Interviewer: The target is the UPF0235 protein Tagg_1097, from Desulfurococcaceae: MNPVLQKIVEILRKNIEESSKGVILQVRVKPGSEPEGFTIESDELVFRTSEPAERGRANASLIKYLSRELKIPVSKIDIVYGQREKLKKVLIMDEPADKIIEKLARVLNLF

The starting binder is this nanobody: QVQLQESGGGLVQAGGSLRLSCAASGNTDSLYIMGWYRQAPGKEREFVAAIGGDGYTYYADSVKGRFTISRDNAKNTVYLQMNSLKPEDTAVYYCASITSGYWGQGTQVTVSS

Here is the predicted structure of the unmutated complex.
């Protein structure tokens, strides 16, 4: 288990960029899929939702999930790239990268 | 920019106890997942325990029930309470910031039979 935690942290860092406004998280979204939640697949952070891609429903599901699981207000979470693509960049405002890494490691049930 | 300094190692008889400390200095605002690893001579470094910034803990199976990791965020210090020590616990113990990749210098723990 312990070597997996360190490797997962390294993968998460590859999917997180720091910016002046917070952190930018790269997420591949798979709409119309179960089970809902995050996984690591091929060194990518993957989000599954039963919501369809249409009319921003999968996007809304991603934002709501991040807000709930990371305990961050929805007002601090925005999709800044890839609104109509499966590969998205999500800004999480005013948060340090290592805090987001810790929270995601918990969501991934690795910690 | 972060220094980790372990202390509290030493020689102890089997069945005894030791408490290790890991003092962090520098830019400690970046410390979230902290942990302990150990390395016995001729072996690879192995995970012992981890603690998140929110206090969640995780242990290697070999130490569950005997070791307790804790932290005092006001002092920027992580602790490892080691009880019911066995000769197999003999190793250099390293403190690490798992999320940021910093390592301490290590402290020797020797458990005599």
């Amino acid at each position: 288990m312990n070597p997996v935690l360190q490797k997962i942290v390294e993968i998460l860092r590859k999917n997180i960029e720091e910016s002046s406004k917070g952190v930018i998280l790269q997420v591949r979204v798979k709409p119309g899929s179960e089970p809902e939640g995050f996984t690591i697949e091929s060194d990518e952070l993957v989000f599954r939702t039963s919501e369809p891609a249409e009319r921003g429903r999968a996007n809304a599901s991603l934002i709501k999930y991040l807000s709930r699981e990371l305990k961050i207000p929805v007002s601090k979470i925005d999709i800044v790239y890839g609104q109509r693509e499966k590969l998205k960049k999500v800004l999480i405002m005013d948060e340090p990268a290592d805090k987001i890494i810790e929270k995601l490691a918990r969501v991934l049930n690795l910690f | 920019q972060v220094q980790l300094q372990e202390s509290g190692g030493g020689l102890v008889q089997a069945g005894g106890s030791l408490r290790l400390s890991c003092a962090a200095s520098g830019n400690t605002d970046s410390l979230y997942i902290m942990g302990w690893y150990r390395q016995a001579p001729g072996k690879e470094r192995e995970f012992v325990a981890a603690i998140g910034g929110d206090g969640y803990t995780y242990y290697a199976d070999s130490v569950k029930g005997r070791f307790t990791i804790s932290r005092d965020n006001a002092k920027n210090t992580v602790y490892l309470q080691m009880n019911s020590l066995k000769p197999e616990d003999t190793a250099v113990y390293y403190c690490a910031s798992i999320t940021s990749g910093y390592w301490g210098q290590g402290t020797q723990v020797t458990v005599s039979s």

Where do they meet?

Designer: Mainly along helical parts of the target. The binder's Tyr32, in CDR1, lies against target Asp98, Lys99 and Glu102, while its Ile33 meets Glu102 and Phe111. CDR2 reaches target Glu102, Arg106 and Phe111, CDR3 reaches Val9, Arg13 and Asp98, and the framework touches Asn2 and Gln6. Numbering is sequential along each chain, not an antibody scheme.

All structures and binding effects here are computed, and however believable, none is measured. Each trial is compared with the template, the best design up to that point.

Interviewer: What does Tyr32Arg do in the first trial?

Designer: Predicted binding is greatly reduced. Tyrosine rests against target Asp98, Lys99 and Glu102, whereas arginine leaves no reliable binding pose. The nearby acids might seem to invite a positive charge, but a flexible chain probably cannot replace the ring's packing.

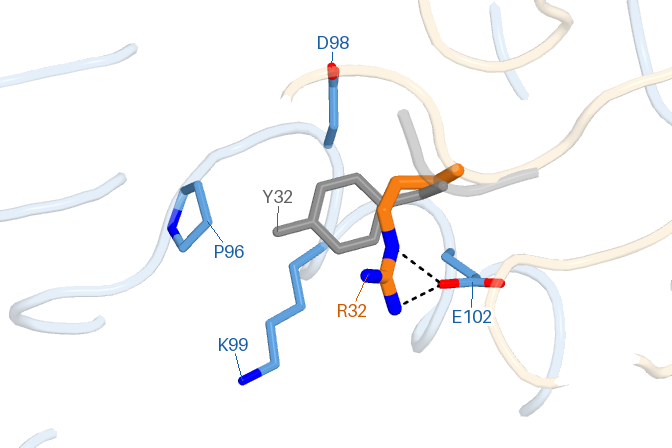
Tyr32Arg near target Asp98, Lys99 and Glu102, with the old side chain gray, the new one orange and target residues blue. Here and below, any dashes link polar atoms that lie close in one sampled model; the text follows the consensus of the predictions, so the two can differ.

Interviewer: And Gly52Glu, in CDR2?

Designer: It is predicted to be very damaging. Glycine only grazes target Glu102 and Phe111, and with glutamate the complex becomes uncertain. There may be little room for a side chain here.

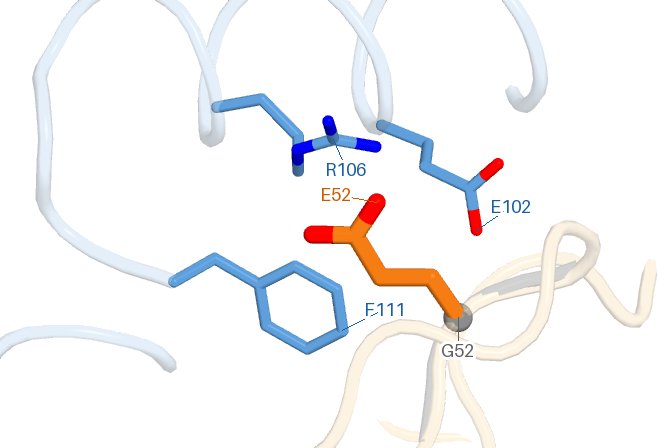
Gly52Glu with target Glu102, Arg106 and Phe111.

Interviewer: What about Ser30Gly together with Tyr32Phe?

Designer: The pair is expected to hurt badly, and no dependable pose emerges. Ser30 only brushes target Asp98, while Tyr32 packs against it and its neighbors. Tyrosine's hydroxyl may suit this charged surface, or glycine may loosen CDR1; the trial cannot separate the two.

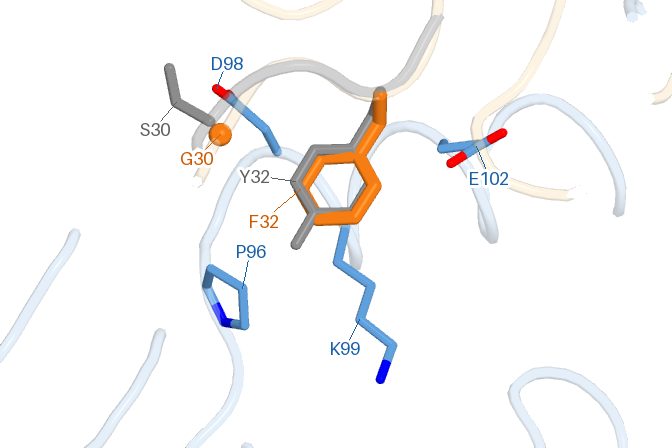
Ser30Gly and Tyr32Phe beside target Asp98, Lys99 and Glu102.

Interviewer: How does Asp54Thr fare?

Designer: It is predicted to impair binding severely. This CDR2 aspartate forms a salt bridge with target Arg106, despite sitting near the like-charged Glu102. With neutral threonine, the binder has no clear placement, suggesting that the acid gives more than it costs.

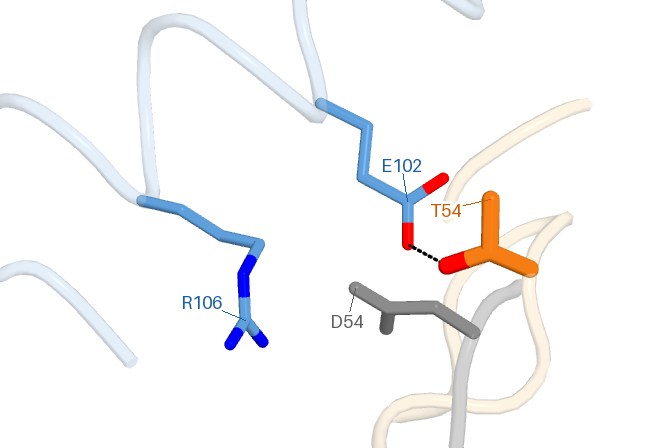
Asp54Thr with target Glu102 and Arg106.

Interviewer: And Tyr56Met, further along that loop?

Designer: Predicted binding is reduced. Tyrosine lies against target Arg106 and Phe111, and methionine yields no trustworthy pose. A flat ring can pack with both an arginine and another ring, which a flexible chain presumably does less well.

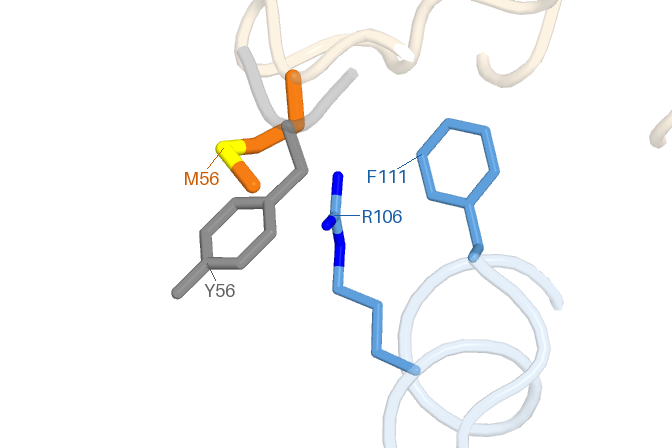
Tyr56Met beside target Arg106 and Phe111.

Interviewer: What happens with Tyr32Asn plus Ile33Ala?

Designer: Together they are predicted to be very harmful, leaving the pose unresolved. Both shrink side chains that cover the target around Glu102, so lost packing is a likely cause, though neither can be singled out.

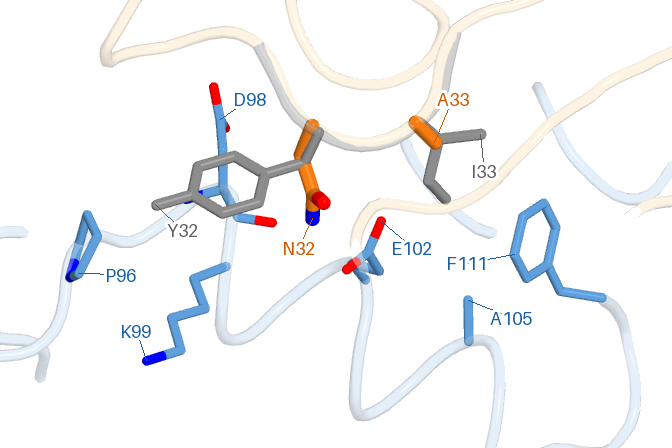
Tyr32Asn and Ile33Ala with target Asp98, Lys99, Glu102 and Phe111.

Interviewer: What about Gly52Ala?

Designer: That is expected to hurt a great deal. Adding just a methyl group beside target Glu102 and Phe111 leaves no credible pose. Either space is very tight, or the loop needs a backbone shape that favors glycine.

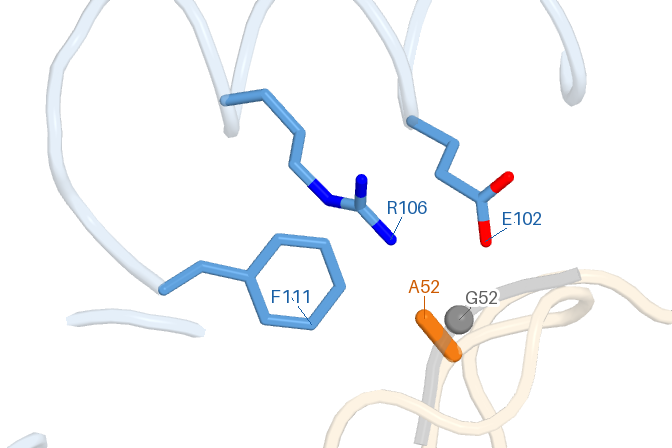
Gly52Ala near target Glu102, Arg106 and Phe111.

Interviewer: And Ile33Trp with Tyr58Val?

Designer: Predicted binding is sharply reduced, with no settled arrangement of the complex. Tryptophan may be too bulky for isoleucine's place against target Glu102 and Phe111. Tyr58, in CDR2, has no lasting target contact to lose, but its replacement could still contribute.

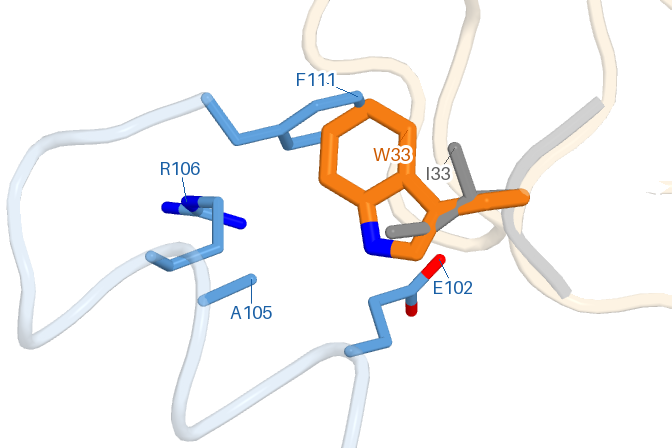
Ile33Trp with target Glu102, Ala105, Arg106 and Phe111.

Interviewer: What does Ser30Asn do?

Designer: It is predicted to be harmless, with no gain either. Both small polar side chains just skim target Asp98, as fits a position at the interface's edge. The starting design remains the template.

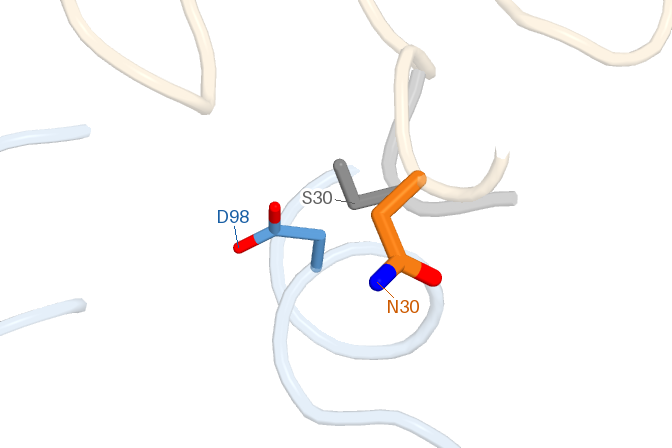
Ser30Asn beside target Asp98.

Interviewer: And Tyr58Leu?

Designer: Predicted binding is improved, and this becomes the template. Where tyrosine has no consistent contact, leucine packs against target Phe111. A compact hydrophobic side chain seems to fit that ring better, even though the hydrogen bond from framework Tyr37 to target Gln6 is lost.

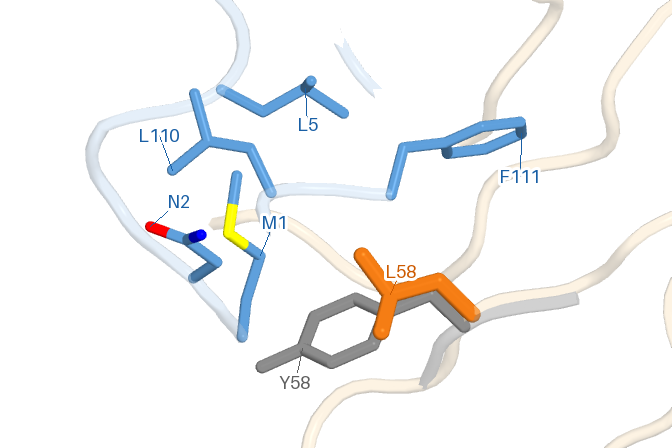
Tyr58Leu with target Asn2, Leu5, Leu110 and Phe111.

Interviewer: How does Ile51Asn compare with that template?

Designer: It is predicted to be harmful. Either residue makes only glancing contact with target Phe111, and the variant actually gains packing of binder Ile98 on target Val9 and binder Trp103 on target Gln6. The contacts do not explain the loss; perhaps isoleucine supports CDR2 from within.

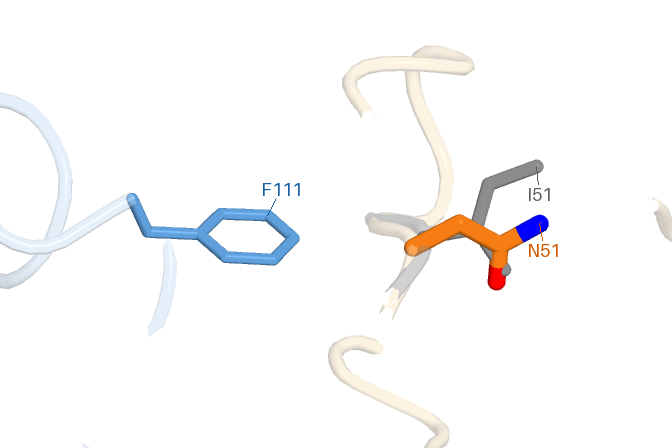
Ile51Asn near target Phe111.

Interviewer: What about Leu58Tyr combined with Ile98Leu, in CDR3?

Designer: The combination is predicted to impair binding. The restored tyrosine gives up packing on target Phe111 and only brushes Asn2 and Leu110. Leu98 keeps isoleucine's contact with target Leu5 and its backbone hydrogen bond to Arg13. Binder Tyr37 gains packing on target Gln6, and binder Ser100 a hydrogen bond to target Asp98, without compensating. Given the previous result for Tyr58Leu, the reversal is the likelier cause.

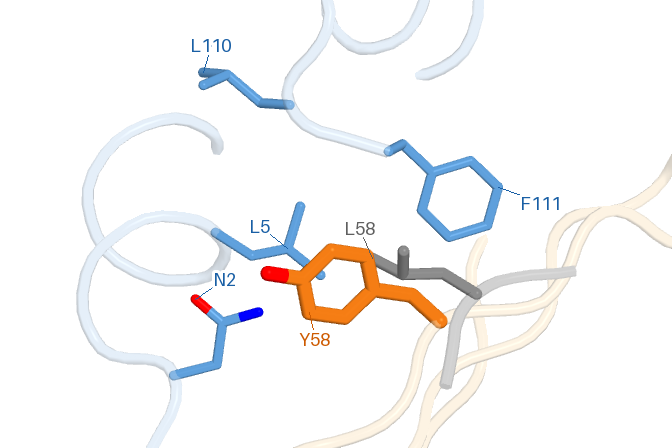
Leu58Tyr with target Asn2, Leu5, Leu110 and Phe111.

Interviewer: And Ile98Leu paired with Asp29Asn?

Designer: Predicted binding is essentially unchanged, so the template stays. Position 29, in CDR1, has no stable target contact either way, and Leu98 again preserves the contacts with target Leu5 and Arg13. Binder Trp103 gains target Gln6, while binder Leu58 loses Phe111 and binder Thr99 loses its backbone bond to Arg13. So the Phe111 contact may not be the whole of Leu58's advantage.

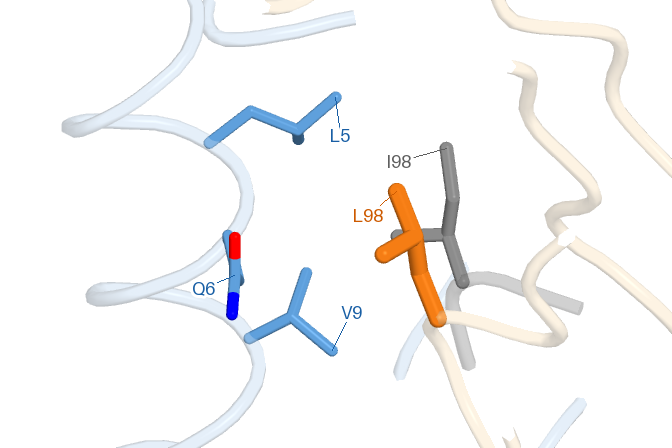
Ile98Leu beside target Leu5, Gln6 and Val9.

Interviewer: What does Gly52Val do?

Designer: It is predicted to be highly damaging. Glycine's light touch on target Glu102 and Phe111 gives way to an uncertain pose. Acidic, small and branched replacements all fare alike, pointing to space or backbone geometry rather than charge.

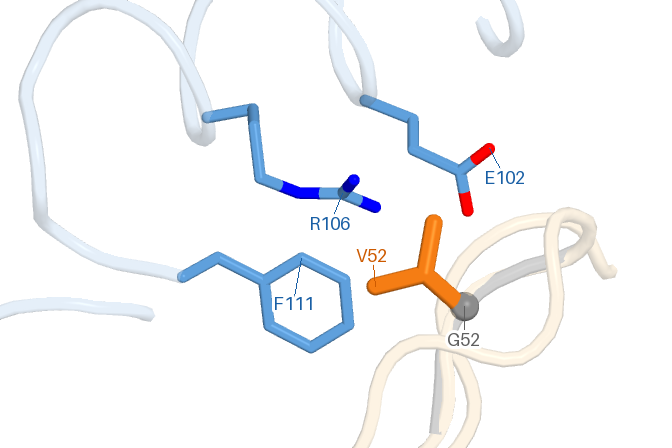
Gly52Val with target Glu102, Arg106 and Phe111.

Interviewer: And Asp29Asn with Ile33Leu?

Designer: These are predicted to be tolerated, without benefit, and neither is kept. Position 29 still makes no regular contact. Leu33 retains target Phe111 and trades packing on Glu102 for Leu5, apparently an even exchange in this template.

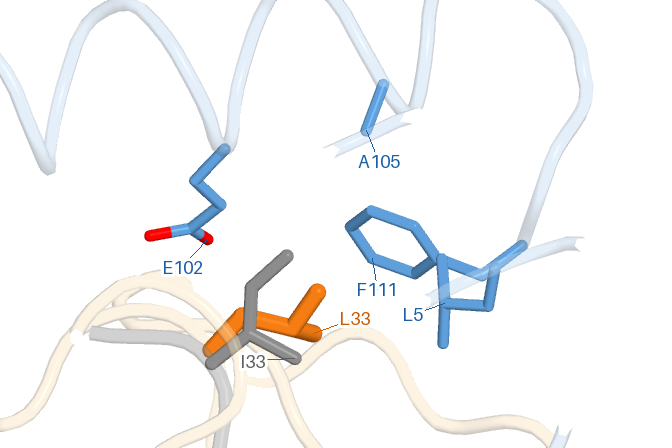
Ile33Leu among target Leu5, Glu102, Ala105 and Phe111.

Interviewer: How about Asp54Gly?

Designer: Predicted binding is drastically reduced. The acid that pairs with target Arg106 is gone, and no convincing pose remains. As with threonine, removing the negative charge near Glu102 brings no apparent relief.

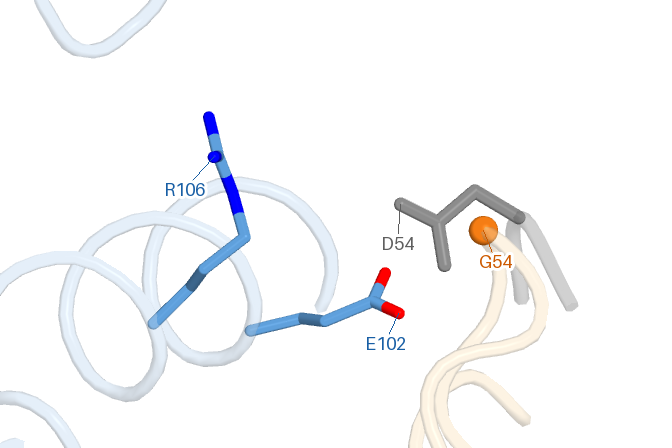
Asp54Gly near target Glu102 and Arg106.

Interviewer: What happens with Gly53Asn and Asp54Glu together?

Designer: They are predicted to be advantageous, and both enter the template. Asn53 keeps glycine's backbone hydrogen bond to target Glu102. Glu54 adds another to that residue and stays near its like charge, but lacks the Arg106 salt bridge, so that particular pairing appears dispensable. Elsewhere, binder Tyr37 regains its bond to target Gln6 and binder Ile98 packs on Val9, while binder Leu58 loses Phe111. The extra hydrogen bonds may explain the gain, but neither mutation can take the credit alone.

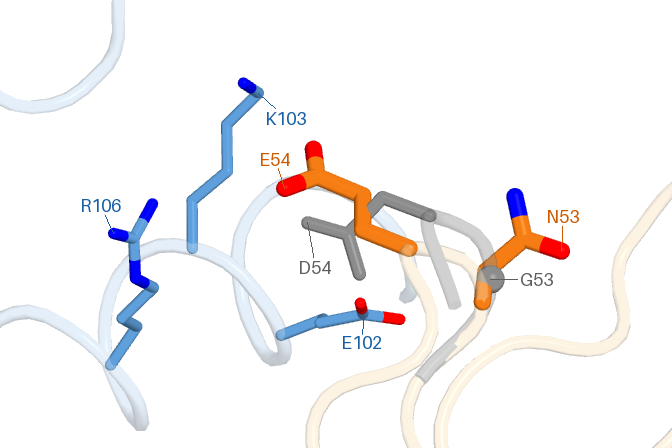
Gly53Asn and Asp54Glu with target Glu102, Lys103 and Arg106.

Interviewer: And Asn53Arg on top of that?

Designer: It is expected to help, and is carried forward. The backbone bond to target Glu102 persists, and framework Phe47 gains packing on target Pro3. A positive charge could ease the repulsion between binder Glu54 and target Glu102, but that is an inference, since no salt bridge from the arginine appears.

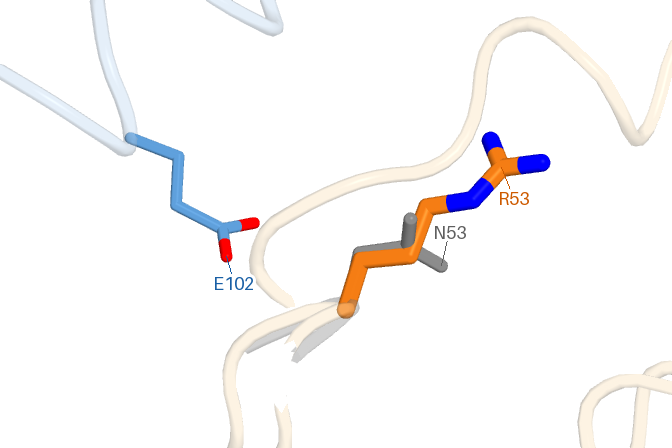
Asn53Arg beside target Glu102.

Interviewer: What does Ile33Leu do by itself in this template?

Designer: Here it is predicted to be harmful. Isoleucine now packs against target Leu5, Glu102 and Phe111. Leucine keeps Leu5 and Phe111 but replaces the Glu102 packing with a backbone hydrogen bond. Binder Tyr32 gains target Pro96, while binder Glu54 loses both its bond to Glu102 and its closeness to that charge. Leucine may disturb the revised CDR2 fit, which would explain why it seems tolerable in the earlier template.

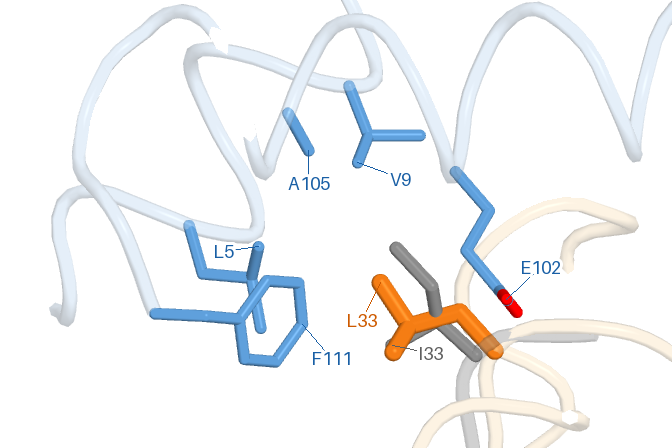
Ile33Leu with target Leu5, Val9, Glu102, Ala105 and Phe111.

Interviewer: Which design comes out best overall?

Designer: The one carrying Gly53Arg, Asp54Glu and Tyr58Leu, all in CDR2. Its predicted binding is greatly improved over the start, and its modelled interface is confident. In that model, binder Glu54 forms a salt bridge with target Lys103, and binder Leu58 packs against target Leu5 and Phe111.

Its sequence is: QVQLQESGGGLVQAGGSLRLSCAASGNTDSLYIMGWYRQAPGKEREFVAAIGREGYTLYADSVKGRFTISRDNAKNTVYLQMNSLKPEDTAVYYCASITSGYWGQGTQVTVSS

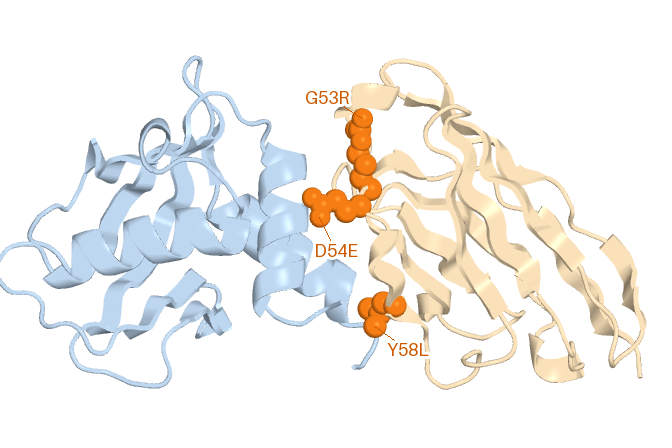
The whole final complex, with the target pale blue, the binder pale orange and side chains that differ from the start as orange spheres.

Interviewer: So what does this target want from a binder?

Designer: The predictions favor hydrophobic packing around target Leu5 and Phe111, supplied by the binder's Ile33 and Leu58, with Tyr56 spanning Phe111 and Arg106. Along the charged helix, they favor Tyr32 against target Asp98, Lys99 and Glu102, and backbone hydrogen bonds to Glu102 from binder positions 53 and 54. Arginine is preferred at 53 and an acid at 54, within reach of a basic target residue.

The binder's CDR3 completes the modelled interface, with aliphatic Ile98 on target Leu5 and Val9, and Thr99 bonded through its backbone to Arg13. Framework Tyr37 and Phe47 meet target Gln6 and Pro3.

On the binder, the predictions argue against adding a side chain at Gly52, removing the acid at 54, giving up tyrosine at 32 or 56, or making Ile51 polar. Even a close substitute for Ile33 deserves caution, because its predicted effect seems to depend on the residues around it.